The target is the toxin ParE3.

Target sequence: MAAQLFFTEAAQADLDQLFAWIAARAGEERARAYVGRIERACHGLLPFPQPVTARDDVRPGLRIVGFERRVSIAFTVRGGDVIVLRILYAGRNLGGAFGPEA

Starting nanobody, numbered sequentially along the chain: QVQLQESGGGLVQAGGSLRLSCAASAALSRFYVVGWYRQAPGKERAAAAAALDDGSTRAADSVKGRFTISRDNAKNTVYLQMNSLKPEDTAVYYCAASGGGRTGKFYWGQGTQVTVSS

Computed backbone of the complex, before any changes:
């Protein structure tokens, strides 16, 4: 039985927006490298989804982990699978990312 | 497509040591995460130790200081050195590896039994 890592459509869009933002300012090579490191950090959640902050107050099952001080990876775990919900860059509010319409 | 083959399990007395090996059919550099999971009787499979491709390692609190994961890229082999073994470490140990960007799926070996007698 294989554990799996999934990225929601919202998380994929977040990564694409971050890529575009970095590429415009620092070039595509740096953007690809940075986004790639975020993806690798997400793979690291499969065996040990720690250290994490539970934010069940925002959304049941929501877990938050920081990446390189500027990125928050918001995810949930279902049956050993890790589902990445959002990739939030510095200053993004969790309430805005997971508001009533989320 | 990717095959992982464990070896090195067996029966050992409490306080003893074992070294597990996992041979991969593909280059270890393909994987972002390699790890060892274990499943004790009546329990769910849980991670014991993992190594990321940046050289960092992680271990379950129950095995920290006793288990060490390492990899040898030249031999495409992942190791788990298990020291100071306890009866609670009795389980089937599975090698696992994950990579592939946004479609991270673990590949699993068949498992090797470790039995620690008191």
């Amino acid at each position: 039985m294989a554990a799996q890592l999934f990225f929601t459509e919202a998380a994929q869009a977040d990564l694409d927006q971050l890529f575009a933002w970095i590429a415009a300012r620092a070039g595509e090579e740096r953007a690809r490298a940075y986004v790639g490191r975020i993806e690798r950090a997400c793979h690291g959640l499969l065996p040990f989804p720690q250290p994490v902050t539970a934010r069940d107050d925002v959304r049941p099952g929501l877990r938050i982990v920081g990446f390189e001080r500027r990125v928050s990876i918001a995810f949930t775990v279902r049956g050993g699978d890790v589902i990445v919900l959002r990739i939030l860059y510095a200053g993004r509010n969790l309430g805005g990312a997971f508001g009533p319409e989320a | 497509q990717v095959q992982l083959q464990e070896s090195g399990g067996g029966l050992v007395q409490a306080g003893g040591s074992l070294r597990l090996s996992c041979a991969a059919s593909a280059a270890l550099s393909r994987f972002y995460v390699v790890g060892w999971y274990r499943q004790a009787p009546g329990k769910e499979r849980a991670a014991a130790a993992a190594a990321l491709d940046d050289g960092s390692t992680r271990a379950a609190d129950s095995v920290k200081g006793r288990f060490t994961i390492s990899r040898d890229n030249a031999k495409n082999t992942v190791y788990l050195q298990m020291n100071s073994l306890k009866p609670e470490d009795t389980a089937v140990y599975y090698c696992a590896a994950s990579g592939g960007g946004r479609t991270g799926k673990f590949y699993w070996g068949q498992g090797t039994q470790v039995t620690v007698s008191s």

All structures and outcomes here are computed predictions, and none has been tested experimentally.

## Step 1: Y32->R/R102->S

The double substitution Y32->R/R102->S ranked far worse than the starting nanobody, which served as the first reference. Binder Y32 in CDR1 had rested against target R40 and H43. Binder R102 in CDR3 had lain against target F7, L15 and E39, forming salt bridges to D16 and E39. The variant could not be placed reliably on the target. Serine cannot make those bridges, and an arginine near target R40 could be repelled, so either change may have contributed.

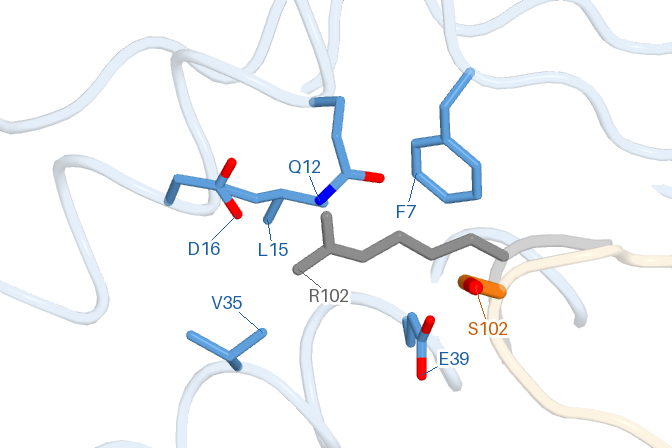
R102->S near target F7, L15, D16 and E39, with the old side chain in gray, the new one in orange and target residues in blue. Dashes in these pictures mark polar contacts in a single prediction; the description keeps to bonds found in a majority of the models.

## Step 2: A50->L

Predicted binding was much weaker with A50->L. This CDR2 alanine had sat against target P47 and F48, and with leucine no convincing complex emerged. Both side chains are nonpolar, so the likely problem was size: a gap that suits a methyl group may not admit leucine.

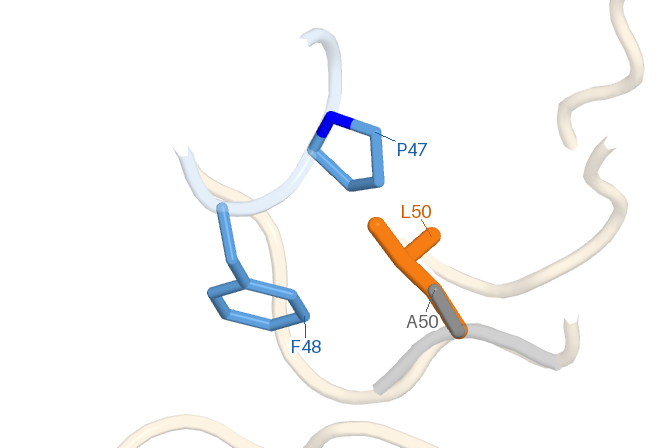
A50->L beside target P47 and F48, with the variant superimposed on the earlier design's pose.

## Step 3: A59->I/G104->Y

A59->I/G104->Y was predicted to be very harmful. Binder A59 had only grazed target F48, whereas G104 in CDR3 had shared a main-chain hydrogen bond with target L5. The variant's binding mode was uncertain. Glycine allows a close approach and unusual backbone angles, so tyrosine may have disrupted that pairing, although its effect was not separated from the isoleucine's.

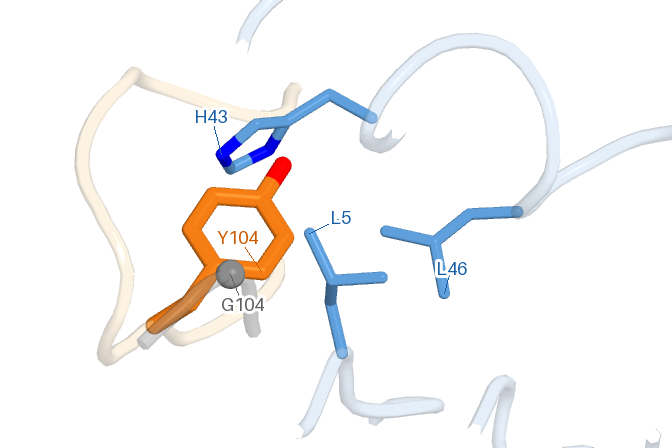
G104->Y with target L5, H43 and L46.

## Step 4: L52->K/G99->K

With L52->K/G99->K, the design ranked worse. Binder L52 had made only glancing contact with target G44, as had binder G99 with target H43. Such light contacts do not explain the loss, and the variant gave no dependable pose to inspect.

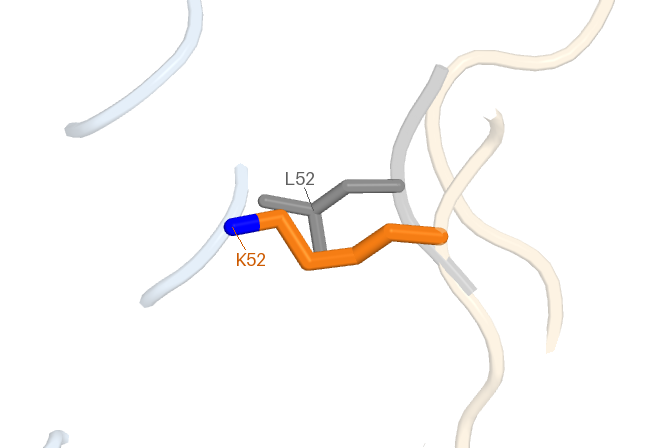
L52->K, with no target residue near enough to be drawn.

## Step 5: R102->M

On its own, R102->M made predicted binding much weaker. Methionine could in principle mimic the aliphatic part of the arginine against target F7 and L15, but it has no charge to offer target D16 and E39. The complex became uncertain, suggesting that a long nonpolar side chain was not enough here.

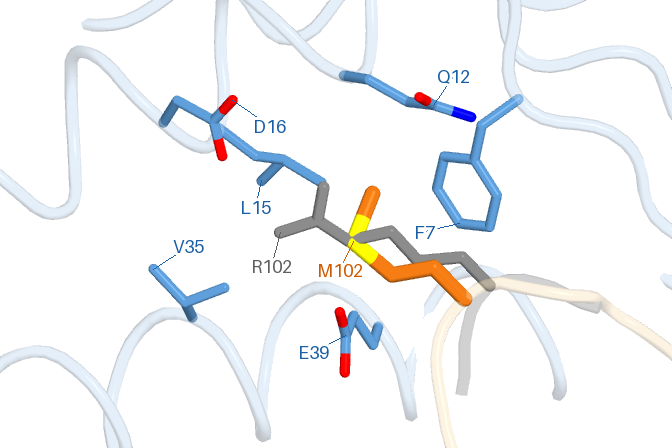
R102->M among target F7, L15, D16 and E39.

## Step 6: V33->N

V33->N was predicted to be harmful. The CDR1 valine had nestled against target H43 and P47, while the asparagine variant had no well-defined position on the target. An amide beside the proline ring would probably give up water without finding good hydrogen-bond partners in return.

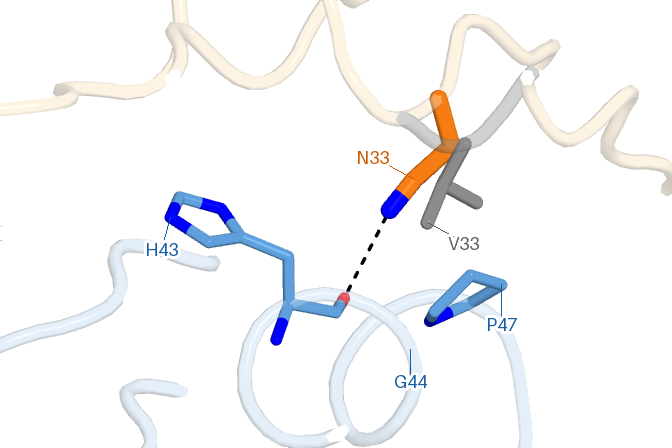
V33->N next to target H43, G44 and P47.

## Step 7: V33->N/K105->T

The pair V33->N/K105->T ranked far worse than the reference. Besides replacing the valine, it shortened binder K105, which had lain along target Q4, and again no reliable complex was obtained. The drop exceeded that for V33->N alone, which suggests that the lysine was useful, at least in this background.

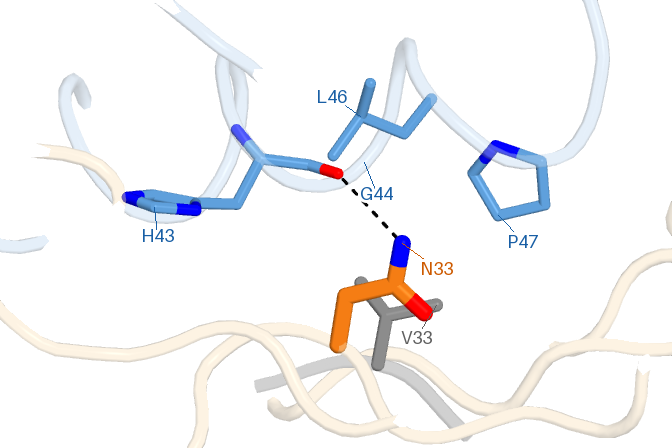
V33->N with target H43, G44, L46 and P47.

## Step 8: S98->M/R102->I

Predicted binding was much weaker for S98->M/R102->I. The substitutions removed the binder hydroxyl that had hydrogen-bonded to target H43 and the charge that had paired with target D16 and E39. Either loss could account for the lack of a credible pose.

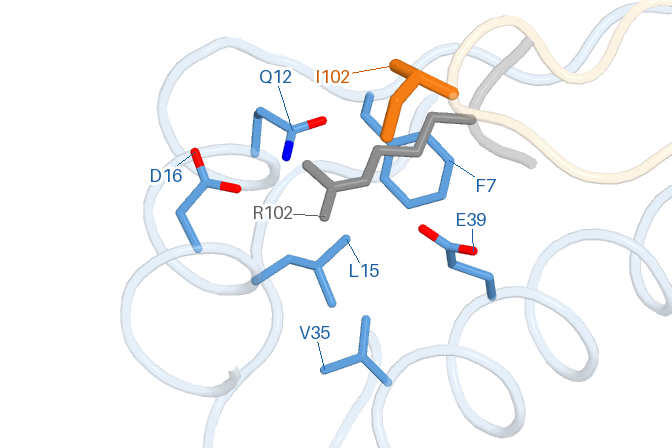
R102->I facing target F7, L15, D16 and E39.

## Step 9: R58->T/R102->S

R58->T/R102->S was predicted to be strongly harmful. Binder R58 in CDR2 had leaned on target F48 and hydrogen-bonded to the target backbone at G44 and F48. Threonine is probably too short to do the same, though the variant's placement was too doubtful to tell. Because binder R102 was lost as well, the importance of R58 remained open.

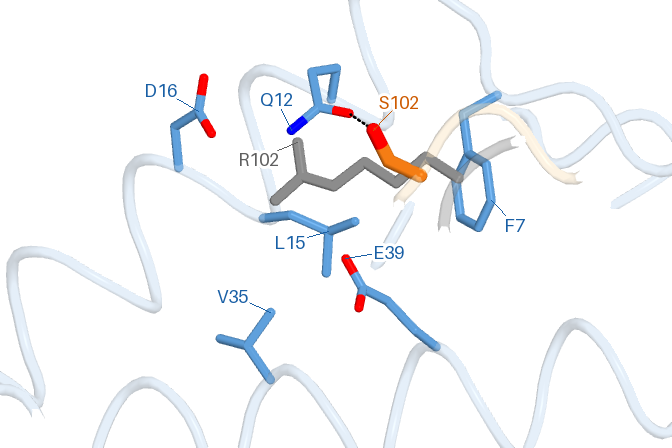
R102->S with target F7, Q12, L15, D16, V35 and E39.

## Step 10: R102->K

The charge-preserving R102->K ranked worse, though the drop was smaller than with methionine. Lysine could in principle still pair with target D16 or E39, yet the complex was not modelled with confidence. Positive charge therefore seemed to be only part of the requirement. Arginine's longer reach and broad guanidinium group may be what let it engage both acids at once.

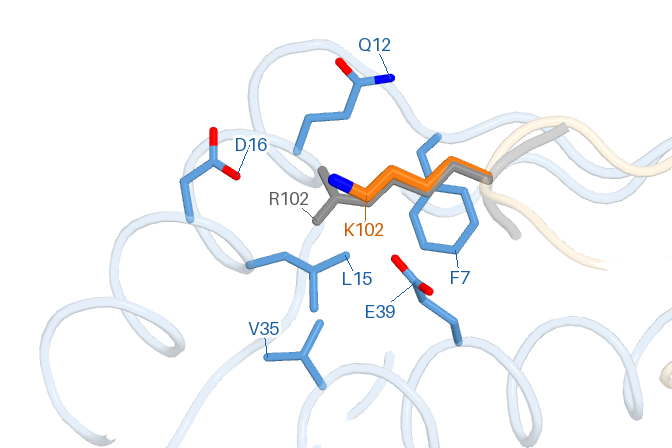
R102->K near target F7, L15, D16 and E39.

## Step 11: F106->N

F106->N was predicted to be harmless, ranking about level with the reference, and was not kept. Binder F106 in CDR3 had touched target A3, L46 and P47 and made a main-chain hydrogen bond with A3. Asparagine gave up the packing but still bonded to the backbone of A3, while binder D53 gained packing against target R40. The aromatic ring appeared dispensable.

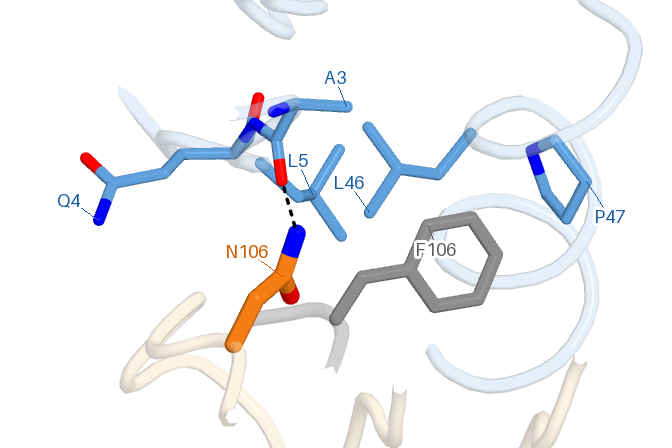
F106->N beside target A3, Q4, L5, L46 and P47.

## Step 12: A50->N/G99->K

A50->N/G99->K ranked far worse. Binder A50 had fitted against target P47 and F48, G99 had merely brushed target H43, and the variant had no trustworthy pose. Crowding at position 50 would agree with the leucine result, but the lysine may have shared the blame.

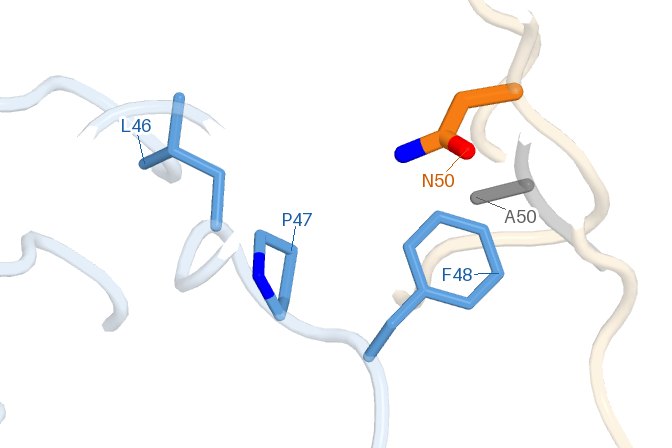
A50->N with target L46, P47 and F48.

## Step 13: V33->I

Predicted binding was weaker with V33->I. Isoleucine keeps valine's branched, nonpolar character and adds only one carbon, yet the binder's placement became uncertain. Taken with the asparagine result, this suggested that the space against target H43 and P47 was selective for size as well as polarity.

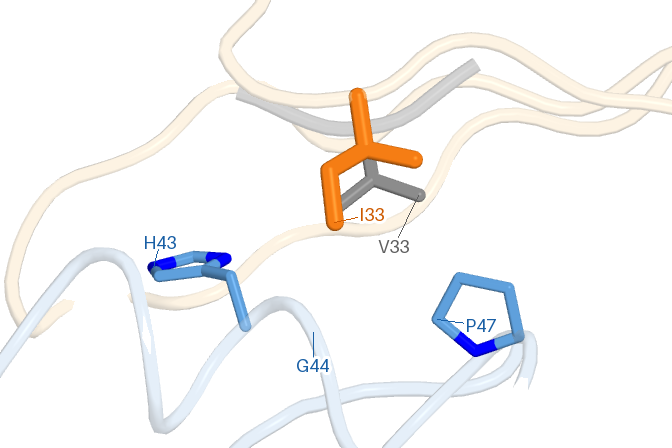
V33->I next to target H43, G44 and P47.

## Step 14: D53->F

D53->F was predicted to be helpful, and this variant replaced the starting nanobody as the reference. The CDR2 aspartate had formed a salt bridge with target R40, and phenylalanine packed against that arginine instead. An exposed ion pair often yields little because water competes for both charges, so a ring covering part of the arginine may have been worth more.

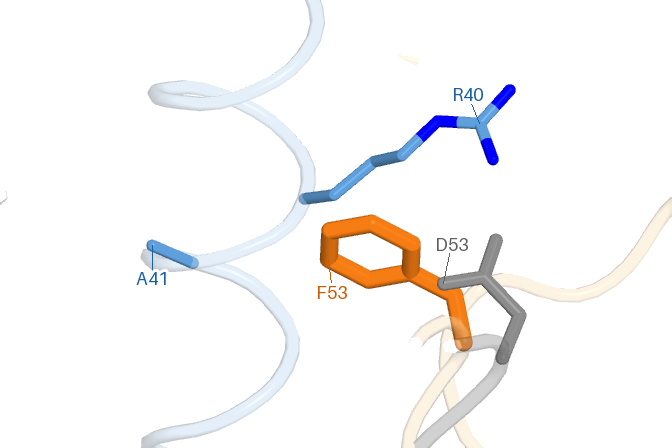
D53->F beside target R40 and A41.

## Step 15: G99->W/F106->L

Added to the F53 design, G99->W/F106->L ranked far better and became the reference. Binder W99 only skimmed target H43, as the glycine had. Binder L106 kept the packing against target A3 and L46 and restored the main-chain hydrogen bond to A3, which was absent in the previous reference. Elsewhere, binder V33 and L52 gained contact with target G44, and framework R45 of the binder reached target M1. The nanobody may have settled more snugly as a whole, but neither substitution could be credited alone.

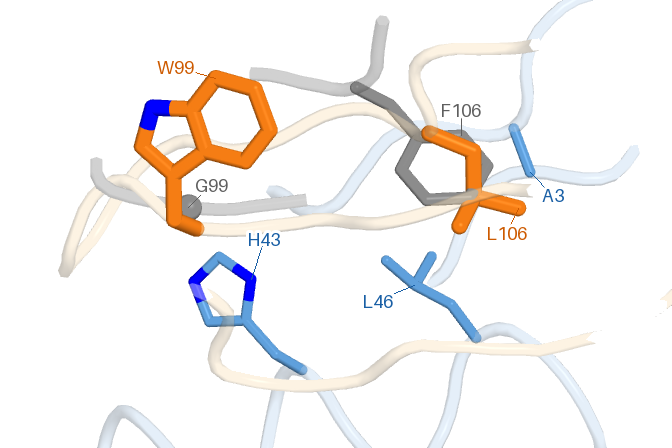
G99->W/F106->L with target A3, H43 and L46.

## Step 16: F53->D/W99->R

F53->D/W99->R weakened predicted binding and was not retained. In the reference, binder F53 now lay across target R37, R40 and A41. Aspartate recovered the salt bridge but, of those three, touched only R40. Binder R99 remained marginal to target H43, the backbone of binder G100 gained a hydrogen bond to that histidine, and binder V33 lost contact with target G44. The result was consistent with a preference for phenylalanine at 53, although the arginine could also have mattered.

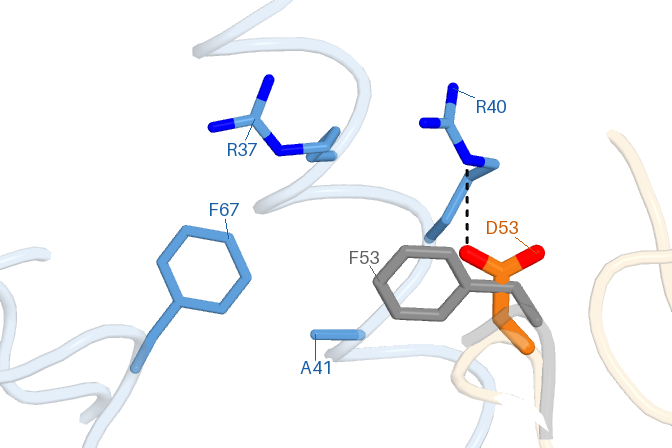
F53->D near target R37, R40, A41 and F67.

## Step 17: F53->L/A59->G

F53->L/A59->G was predicted to be very harmful, so the reference stood. Binder L53 reached target R40 but no longer R37 or A41, and binder V33 again lost target G44. Binder G59, like the alanine, hardly met target F48. Leucine may have covered too little of the helix, or glycine may have loosened the binder's backbone; the modest contact changes do not fully explain so large a drop.

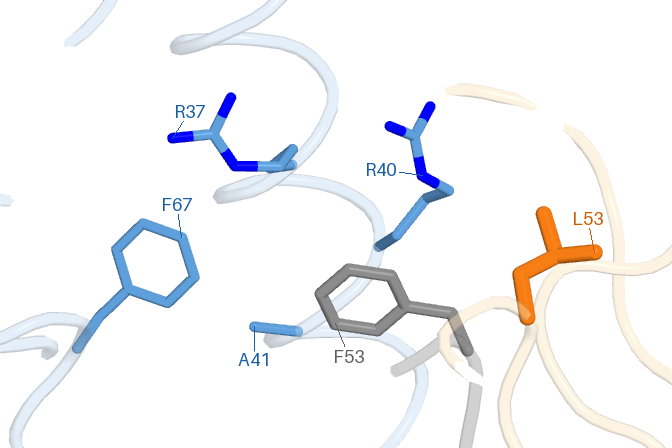
F53->L with target R37, R40, A41 and F67.

## Step 18: F31->L/Y32->D

F31->L/Y32->D ranked better and was carried forward. Binder D32 preserved the tyrosine's packing against target R40 and H43 and added a salt bridge to R40. Binder F31 had made no consistent target contact, but the backbones of binder L31 and S29 now both hydrogen-bonded to target R40. Binder R102 also gained a hydrogen bond to the backbone of target Q12. CDR1 seemed to have gathered its polar groups around target R40, though the two substitutions were not tested separately.

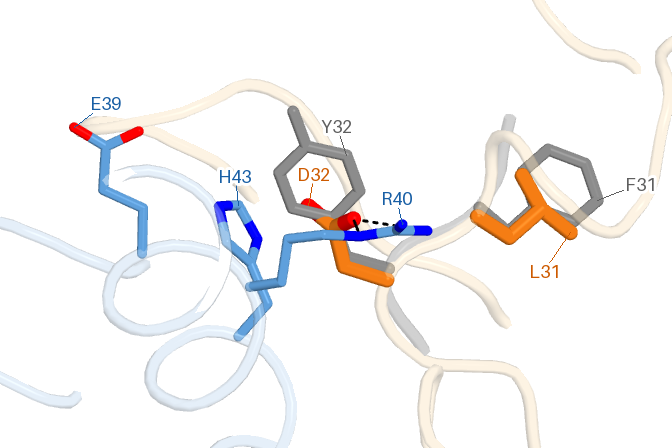
F31->L/Y32->D beside target E39, R40 and H43.

## The resulting design

The best design was that of step 18. It carried F31->L/Y32->D/D53->F/G99->W/F106->L, ranked far better than the starting nanobody and had a confidently predicted interface.

Final sequence: QVQLQESGGGLVQAGGSLRLSCAASAALSRLDVVGWYRQAPGKERAAAAAALFDGSTRAADSVKGRFTISRDNAKNTVYLQMNSLKPEDTAVYYCAASWGGRTGKLYWGQGTQVTVSS

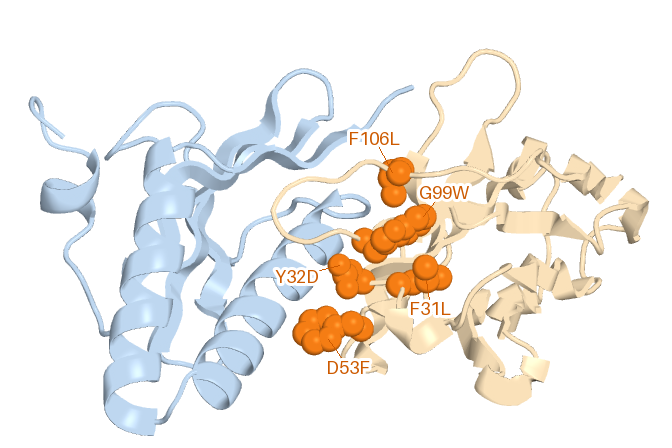
The whole final complex, with the target in pale blue, the binder in pale orange and the side chains changed from the start as orange spheres.

## What the predictions favor against ParE3

The predictions favored arginine at binder position 102, lying against target F7 and L15 and bridging D16 and E39. Every variant without it ranked lower, even the one with lysine. Around target H43, P47 and F48, they favored compact nonpolar side chains, with valine at binder 33 and alanine at 50. Larger or more polar replacements there are best avoided.

Along the target's N-terminal strand, the favored design paired the main chain of binder G104 and L106 with target L5 and A3, and position 106 needed no aromatic ring. Binder R58, S98, G104 and K105 are reasonable to keep, although they were only ever changed alongside other residues. Binder W99 arrived with L106 in the largest gain, but its slight contact left its role unclear.

Around target R40, the predictions favored both surface coverage and polar partners: phenylalanine at binder 53 spanning target R37, R40 and A41, with binder D32 and the CDR1 backbone engaging the arginine. Designs with aspartate at 53 ranked below their phenylalanine counterparts, so the preferred arrangement took its packing from CDR2 and its salt bridge from CDR1.